# Side-chain substitutions in a minibinder against a GyrI-like domain

The starting design is a 64-residue minibinder with four helices, modelled against a GyrI-like small molecule binding domain-containing protein from Paenibacillaceae. Its first helix lies against the target's strands, while the rest meets mainly loops and helices.

Target sequence: MNKKLKTSIVLYGTIKAQEQKCWEWYQYSLRLSEMMGYPFNHIGIIGDSFKSGKVTTISRTEKKLKQSLQNSEEIEGITLYSLPQEFSQAIFDFNTFMCMDKGLGSDNHIIIFTVPSESYERVKVDQYIQDMMNYMNCISGEIFEMSVLESPFFYASKLNNPSDYKSLRIIKKIEF

Starting design: SREEAEREFLRLAREGGVRPEYTGPLFEIAAERFPEASALELIEAIAENAEELMEALAEYLAKQ

Computed backbone of the complex, before any changes:
Amino acid sequence: MNKKLKTSIVLYGTIKAQEQKCWEWYQYSLRLSEMMGYPFNHIGIIGDSFKSGKVTTISRTEKKLKQSLQNSEEIEGITLYSLPQEFSQAIFDFNTFMCMDKGLGSDNHIIIFTVPSESYERVKVDQYIQDMMNYMNCISGEIFEMSVLESPFFYASKLNNPSDYKSLRIIKKIEF
Amino acid sequence: SREEAEREFLRLAREGGVRPEYTGPLFEIAAERFPEASALELIEAIAENAEELMEALAEYLAKQ
């Protein structure tokens, strides 16, 4: 069976603290997903007003996110999905994925963007990295490929040894 | 507690990109196989055993 492949761009560093930057990153991410042809349809947030991290539709959550930022509440992480409509037998089956995570206890913050590998050629990688520097003080990054059976974020956050990710293929390391 | 482990697992699974409809069932499957495991240990088990757990999840969902 040929497994679907996904390509991820992960950036490590320190996410800029300004609430306006967080909101701009969110809007940028929505536009990016639309340009890729797989608009985000679901969002999960962890923060002061988002204790459970429950995933819901963007239309139901966006106003509360904006209010939380306007009130200078802490946002620890935002995850955006473009979930396919069809039933899937893959645990990590999304079309596009974007996550900013300040690491609940980790040394580095993460921004990771994932697209179907067949769509990766459409990503303007240098421009994407330059744009992300508006939202993160970047230290390093990586471009890698995995099947839909593995989580790009779990690999990127170093939850397991790299040898545990059987479909992992590192494409490029990014230095700043 | 088990409730605390479930909450932490669901938060980690969300960040890991687990589809929302699978997070509850996946917790039940993983916790049954690793009853002493912490939330982080359950997430690590999913990363190490994704193909097997996907098959178990499909069987679980088919029986619902």

On helix 1, binder R11, R14 and E15 gather around target I46. Binder V18, R19, Y22, L26 and M54 surround target I91, a loop residue with which R19 forms a backbone-to-backbone hydrogen bond. Helix 3 runs past target F154, L159, N160 and Y165.

All structures and effects on binding described here are a model's predictions, plausible but unmeasured. Each design is compared with the template, the best design up to that point, and every substitution is in the binder.

## 1. R14M

Carrying R14M, the binder is predicted to bind better than the starting design. The arginine, on helix 1, rests against target I46, G53 and V55 and hydrogen-bonds to the G53 backbone. Methionine gives up that bond but keeps the packing, adds target G44 and preserves the bond from its own backbone to target Y81. This largely nonpolar patch probably suits a flexible hydrophobic side chain. The design becomes the template.

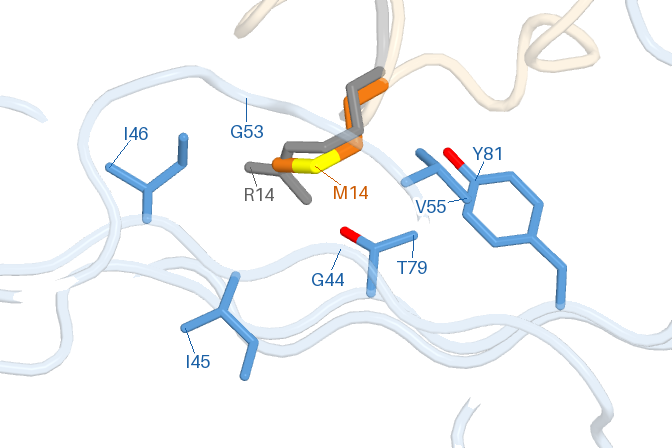
R14M among target G44, I45, I46, G53, V55, T79 and Y81, with the old side chain gray, the new one orange and target residues blue. Here and below, any dashes link polar atoms that lie close in one sampled model; the text counts only contacts that most of the models share.

## 2. R11S+E15R+G17I

Variant R11S+E15R+G17I is predicted to be strongly affinity-lowering. In the template, binder R11 contacts target I46 and L104, E15 contacts target C99, D101 and F153, and the loop residue G17 grazes target Y81, I91, F92, F94 and F97. The variant cannot be placed reliably on the target. A branched isoleucine may crowd the space around the glycine, but the three effects cannot be separated. The template is kept.

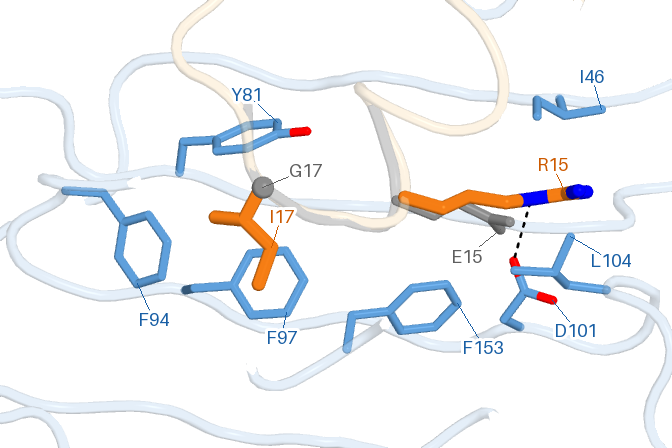
E15R and G17I with target I46, Y81, F94, F97, D101, L104 and F153.

## 3. A50V

If we introduce A50V, we can expect much looser binding. The alanine, on helix 4, only brushes target I91 and L149, and the valine variant has no dependable bound structure. This particular template may accommodate the extra bulk poorly, although such light contacts do not explain so large a loss. The design is set aside.

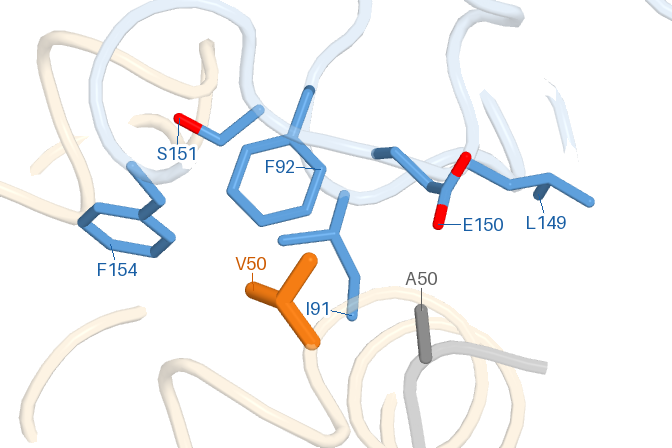
A50V, overlaid on the template's pose, with target I91, F92, L149, E150, S151 and F154.

## 4. E44S

With E44S, the binder is essentially unchanged in predicted binding. The glutamate, on helix 3, lies against target L159 and N160. Serine instead hydrogen-bonds to the L159 backbone and, through its own backbone, to N160, while binder E15 gains contact with target L104. The new bonds may roughly repay the lost packing, and the template stands.

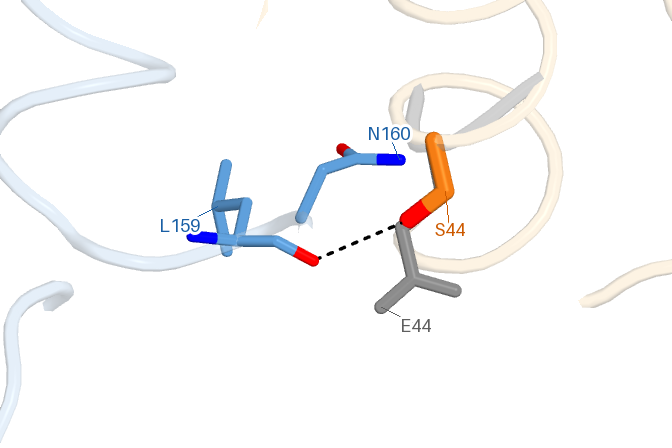
E44S beside target L159 and N160.

## 5. G17F

Variant G17F is computed to lower affinity sharply. The glycine sits at the edge of target I91 and a cluster of aromatic residues, and with phenylalanine no convincing complex emerges. Together with design 2, this suggests that the loop needs glycine's small size or backbone freedom, however hydrophobic its surroundings. G17 is retained.

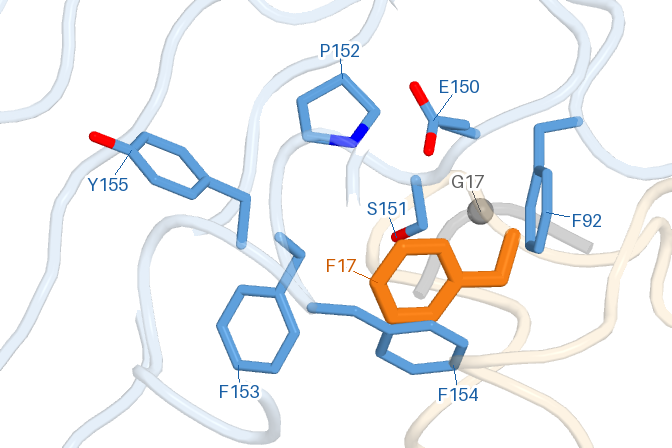
G17F, overlaid on the template's pose, with target F92, E150, S151, P152, F153, F154 and Y155.

## 6. Y22Q

Introducing Y22Q gives far looser modelled binding. The tyrosine, on helix 2, lies against target F87 and I91 and hydrogen-bonds to the backbone of target S88. The variant's position on the target is uncertain. Glutamine can still form hydrogen bonds, so the likelier deficit is nonpolar surface against this loop. The template keeps Y22.

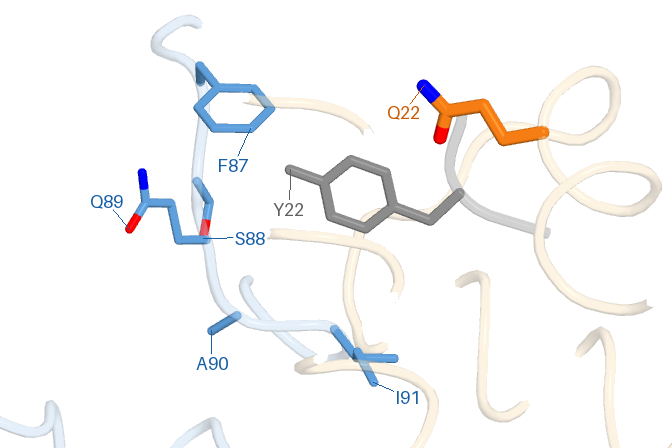
Y22Q, overlaid on the template's pose, with target F87, S88, Q89, A90 and I91.

## 7. E48Y

Carrying E48Y, the binder is predicted to bind about as well as the template. The glutamate, on helix 3, hydrogen-bonds to target N160 but sits near the like charge of target D164. Tyrosine loses both the bond and the repulsion and leans on D164, changes that may cancel. Elsewhere, binder R19 trades a hydrogen bond to the backbone of target D93 for one to that of E86. The substitution is not adopted.

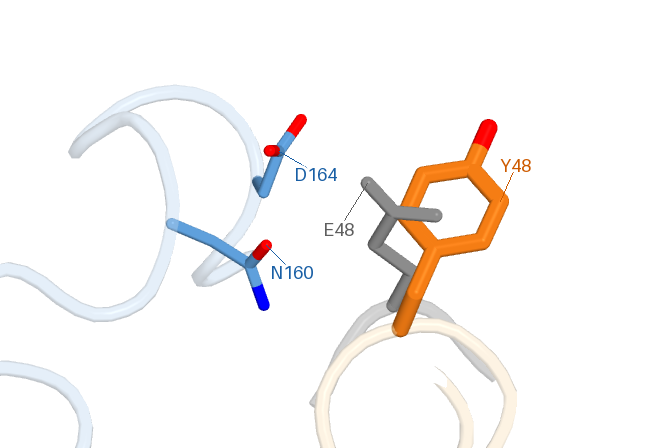
E48Y beside target N160 and D164.

## 8. E15K+G16E+L40Y

Variant E15K+G16E+L40Y is expected to reduce affinity greatly. In the template, binder E15 lies near target D101, the G16 backbone hydrogen-bonds to target S151, and L40 just reaches target L159. No trustworthy binding mode is found for the variant. A side chain at position 16 could disturb the close approach at the end of helix 1, though no substitution is tested alone. None is carried forward.

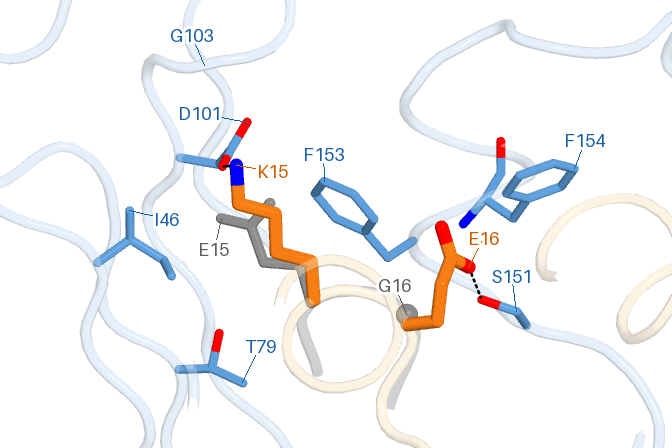
E15K and G16E with target I46, T79, D101, G103, S151, F153 and F154.

## 9. P20I+L26V+E44D

If we introduce P20I+L26V+E44D, the prediction is much weaker binding. Binder P20 normally meets target V55 and L83, L26 meets target I91, and E44 meets target L159 and N160. The variant's contacts cannot be assigned with confidence. Losing proline's rigidity at the start of helix 2, or shortening the other two side chains, could each contribute. The template is unchanged.

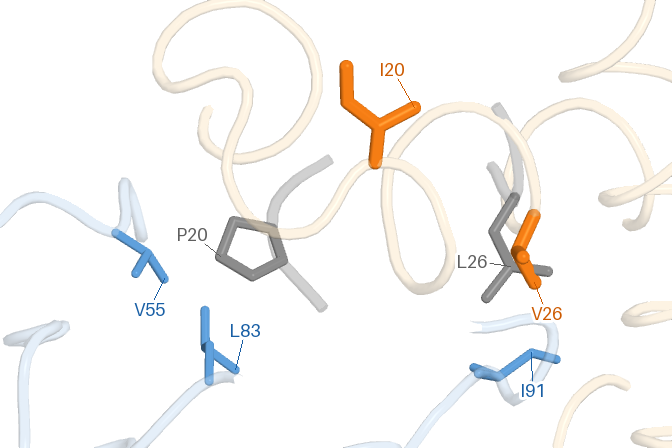
P20I and L26V, overlaid on the template's pose, with target V55, L83 and I91.

## 10. E48K

With E48K, the binder is greatly improved in predicted binding. Lysine gives up the glutamate's hydrogen bond to target N160 and lies against target D164. Tyrosine also removes the negative charge and touches D164, without benefit, so the gain probably comes from placing a positive charge by this aspartate, although no salt bridge is modelled. This design becomes the template.

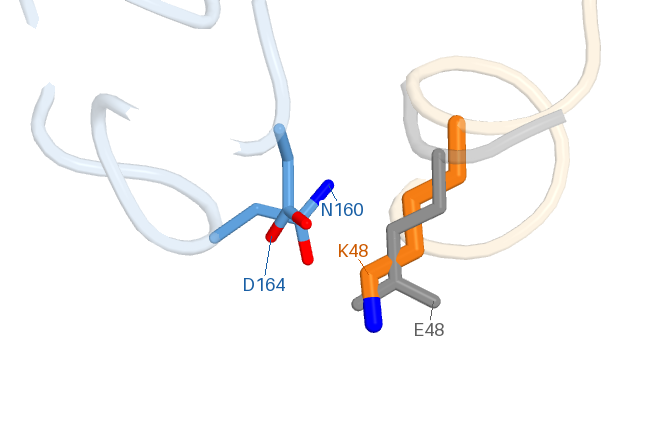
E48K beside target N160 and D164.

## 11. M14H

Variant M14H is predicted to be affinity-lowering. Methionine covers target G44, I46 and V55, whereas histidine touches target K54 and V55 and hydrogen-bonds to the G53 backbone. Binder E15 also loses its packing against target I46 and D101. Arginine and histidine both make the G53 bond and both trail methionine, which suggests that covering the nonpolar patch matters more. M14 stays.

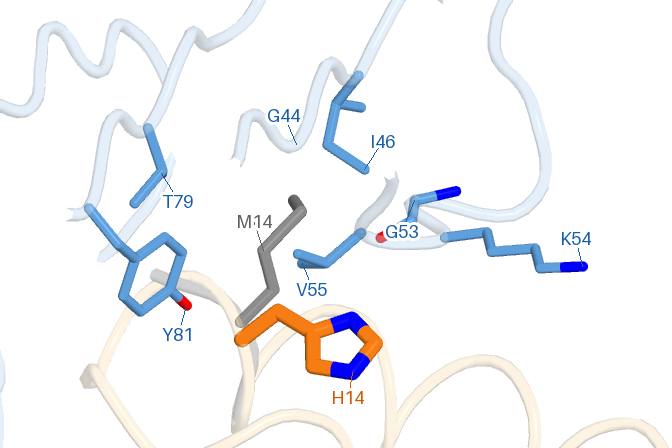
M14H among target G44, I46, G53, K54, V55, T79 and Y81.

## 12. L10R+E15R+E51F

Introducing L10R+E15R+E51F gives tighter modelled binding. Binder R10 keeps the leucine's contact with target G53 and adds a hydrogen bond to the backbone of target S52. R15 replaces the repulsion from target D101 with a salt bridge and bonds to the backbone of target G103. On helix 4, F51 rests against target L149, E150 and K166, where glutamate only skims L149.

The charge reversal is an attractive explanation, but any of the three may contribute. The result also makes E15R a less likely cause of the loss in design 2. All three enter the template.

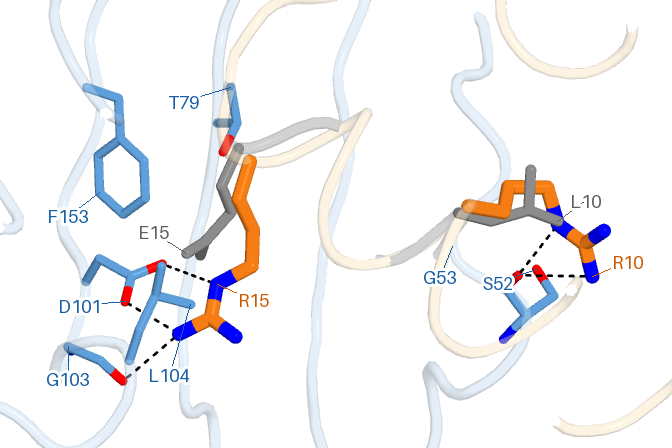
E15R and L10R with target S52, G53, T79, D101, G103, L104 and F153.

## 13. Y22L+E44R+A50V

Carrying Y22L+E44R+A50V, the binder is about level with the template in computed binding. L22 keeps target F87 and exchanges the tyrosine's I91 contact and S88 bond for target Q89 and A90. R44 adds packing against target N160, V50 makes only glancing contacts, and binder R19 gains a salt bridge with target D93.

Leucine may preserve nonpolar contact that glutamine cannot. A50V, so costly in design 3, is tolerated in this setting, for reasons the contacts do not reveal. The template stands.

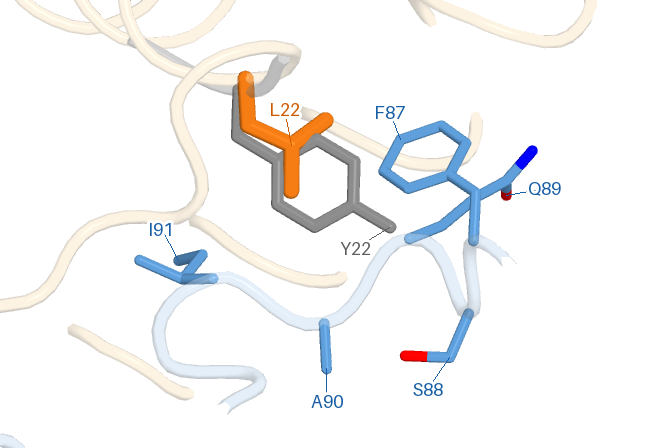
Y22L beside target F87, S88, Q89, A90 and I91.

## 14. E44R+A50V+L53Y

Variant E44R+A50V+L53Y is predicted to be affinity-enhancing. R44 retains the glutamate's contact with target L159 and its backbone bond to target N160, and adds packing and a side-chain hydrogen bond to N160. V50 remains in light contact, and Y53 grazes target I91, whereas the leucine has no consistent partner. Binder R11 gains a salt bridge with target E76.

Since design 13 shares E44R+A50V, the advantage over it presumably lies in keeping Y22, adding Y53, or both. This design becomes the template.

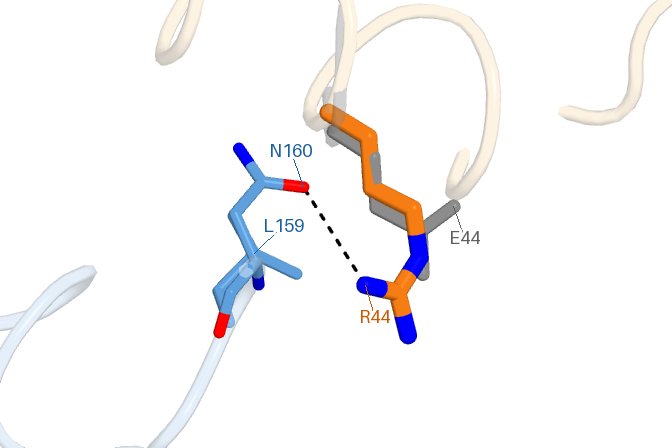
E44R beside target L159 and N160.

## 15. Y22L+F51E+M54R

If we introduce Y22L+F51E+M54R, we can expect roughly steady binding. L22 again loses target I91 and the S88 bond while touching target F87 and Q89. On helix 4, E51 and R54 keep only faint contact where phenylalanine meets target L149 and methionine meets target Q89, I91 and L149. Binder L61 picks up target Q89, but this hardly explains why the lost packing costs so little. The template is retained.

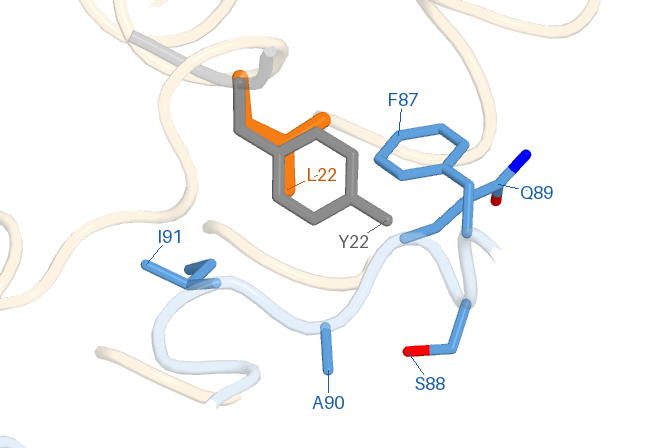
Y22L with target F87, S88, Q89, A90 and I91.

## 16. L12W+I43L+R44I

With L12W+I43L+R44I, the binder is impaired in predicted binding. W12 adds target F153 to the existing L104 contact, and L43, like isoleucine, meets target F154. I44 stays against target L159 and N160 but loses the arginine's hydrogen bonds. Farther off, binder R19 and E21 lose target F87, and Y22 loses target I91. Either the missing bonds or the looser hold on that loop may be responsible. The design is set aside.

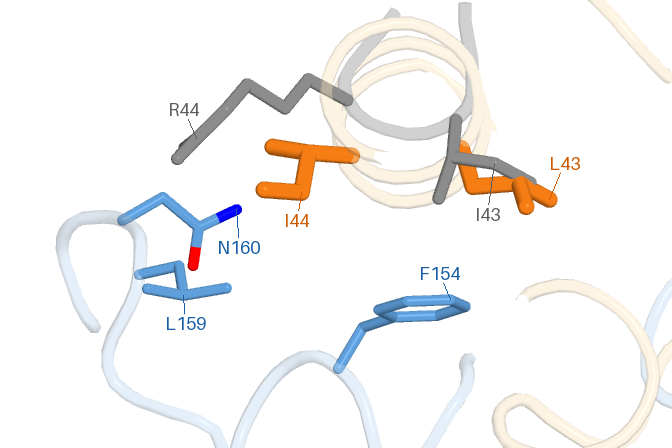
R44I and I43L with target F154, L159 and N160.

## 17. R7W+R10Y+I43Y

Variant R7W+R10Y+I43Y is computed to be strongly affinity-lowering. Position 7 shifts from target S52 to K51, Y10 loses the arginine's bond to the target S52 backbone, and Y43 still meets target F154. The backbone bond of binder M14 moves from target Y81 to T79, and R19 loses target F87 and its salt bridge with target D93. The three aromatic side chains may together displace the binder. None is adopted.

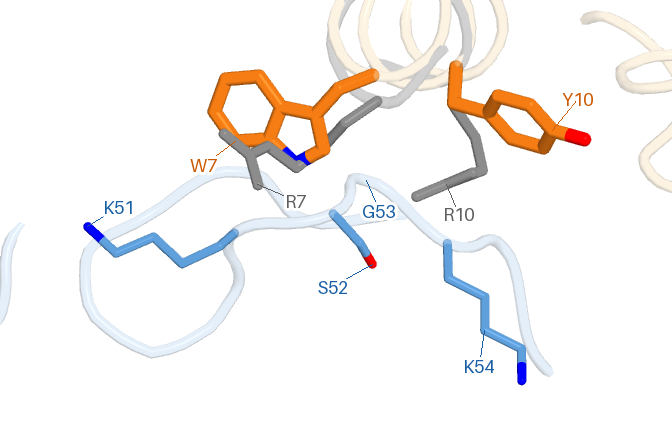
R10Y and R7W with target K51, S52, G53 and K54.

## The final design

Design 14 is the best overall, with a confidently modelled interface and far better predicted binding than the start. It carries L10R+R14M+E15R+E44R+E48K+A50V+E51F+L53Y.

Final sequence: SREEAEREFRRLAMRGGVRPEYTGPLFEIAAERFPEASALELIRAIAKNVFEYMEALAEYLAKQ

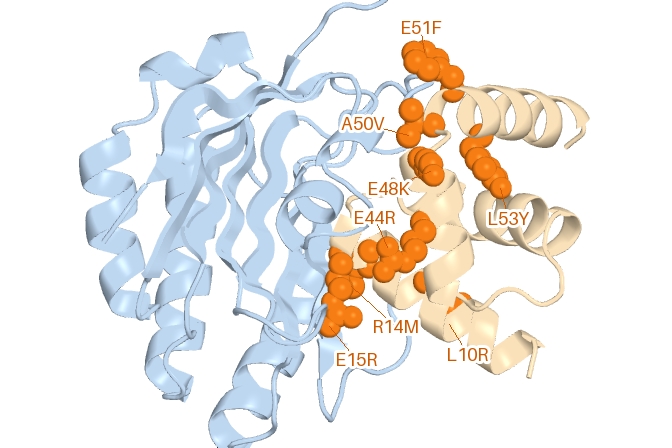
The whole final complex, with the target pale blue, the binder pale orange and side chains that differ from the start as orange spheres.

## What the target favors

The predictions most clearly favor methionine at binder position 14, over target G44, I46 and V55, and lysine at 48, beside target D164. With support only from combined substitutions, they also favor arginine at 15 for target D101 and E76, at 10 for the target S52 backbone, and at 44 for target N160.

The target loop around F87 and I91 is held by binder V18, R19, Y22 and L26. Position 22 appears to need a hydrophobic side chain, with tyrosine favored and leucine tolerated in combination. Positions 51 and 54 seem more permissive, while valine at 50 depends on the surrounding sequence.

The predictions argue against bulk at binder G17, glutamine at 22 and polar residues at 14. More tentatively, they favor leaving G16, P20 and L26 intact, keeping acidic side chains away from target D101, and avoiding large aromatic residues at 7, 10 and 43 together.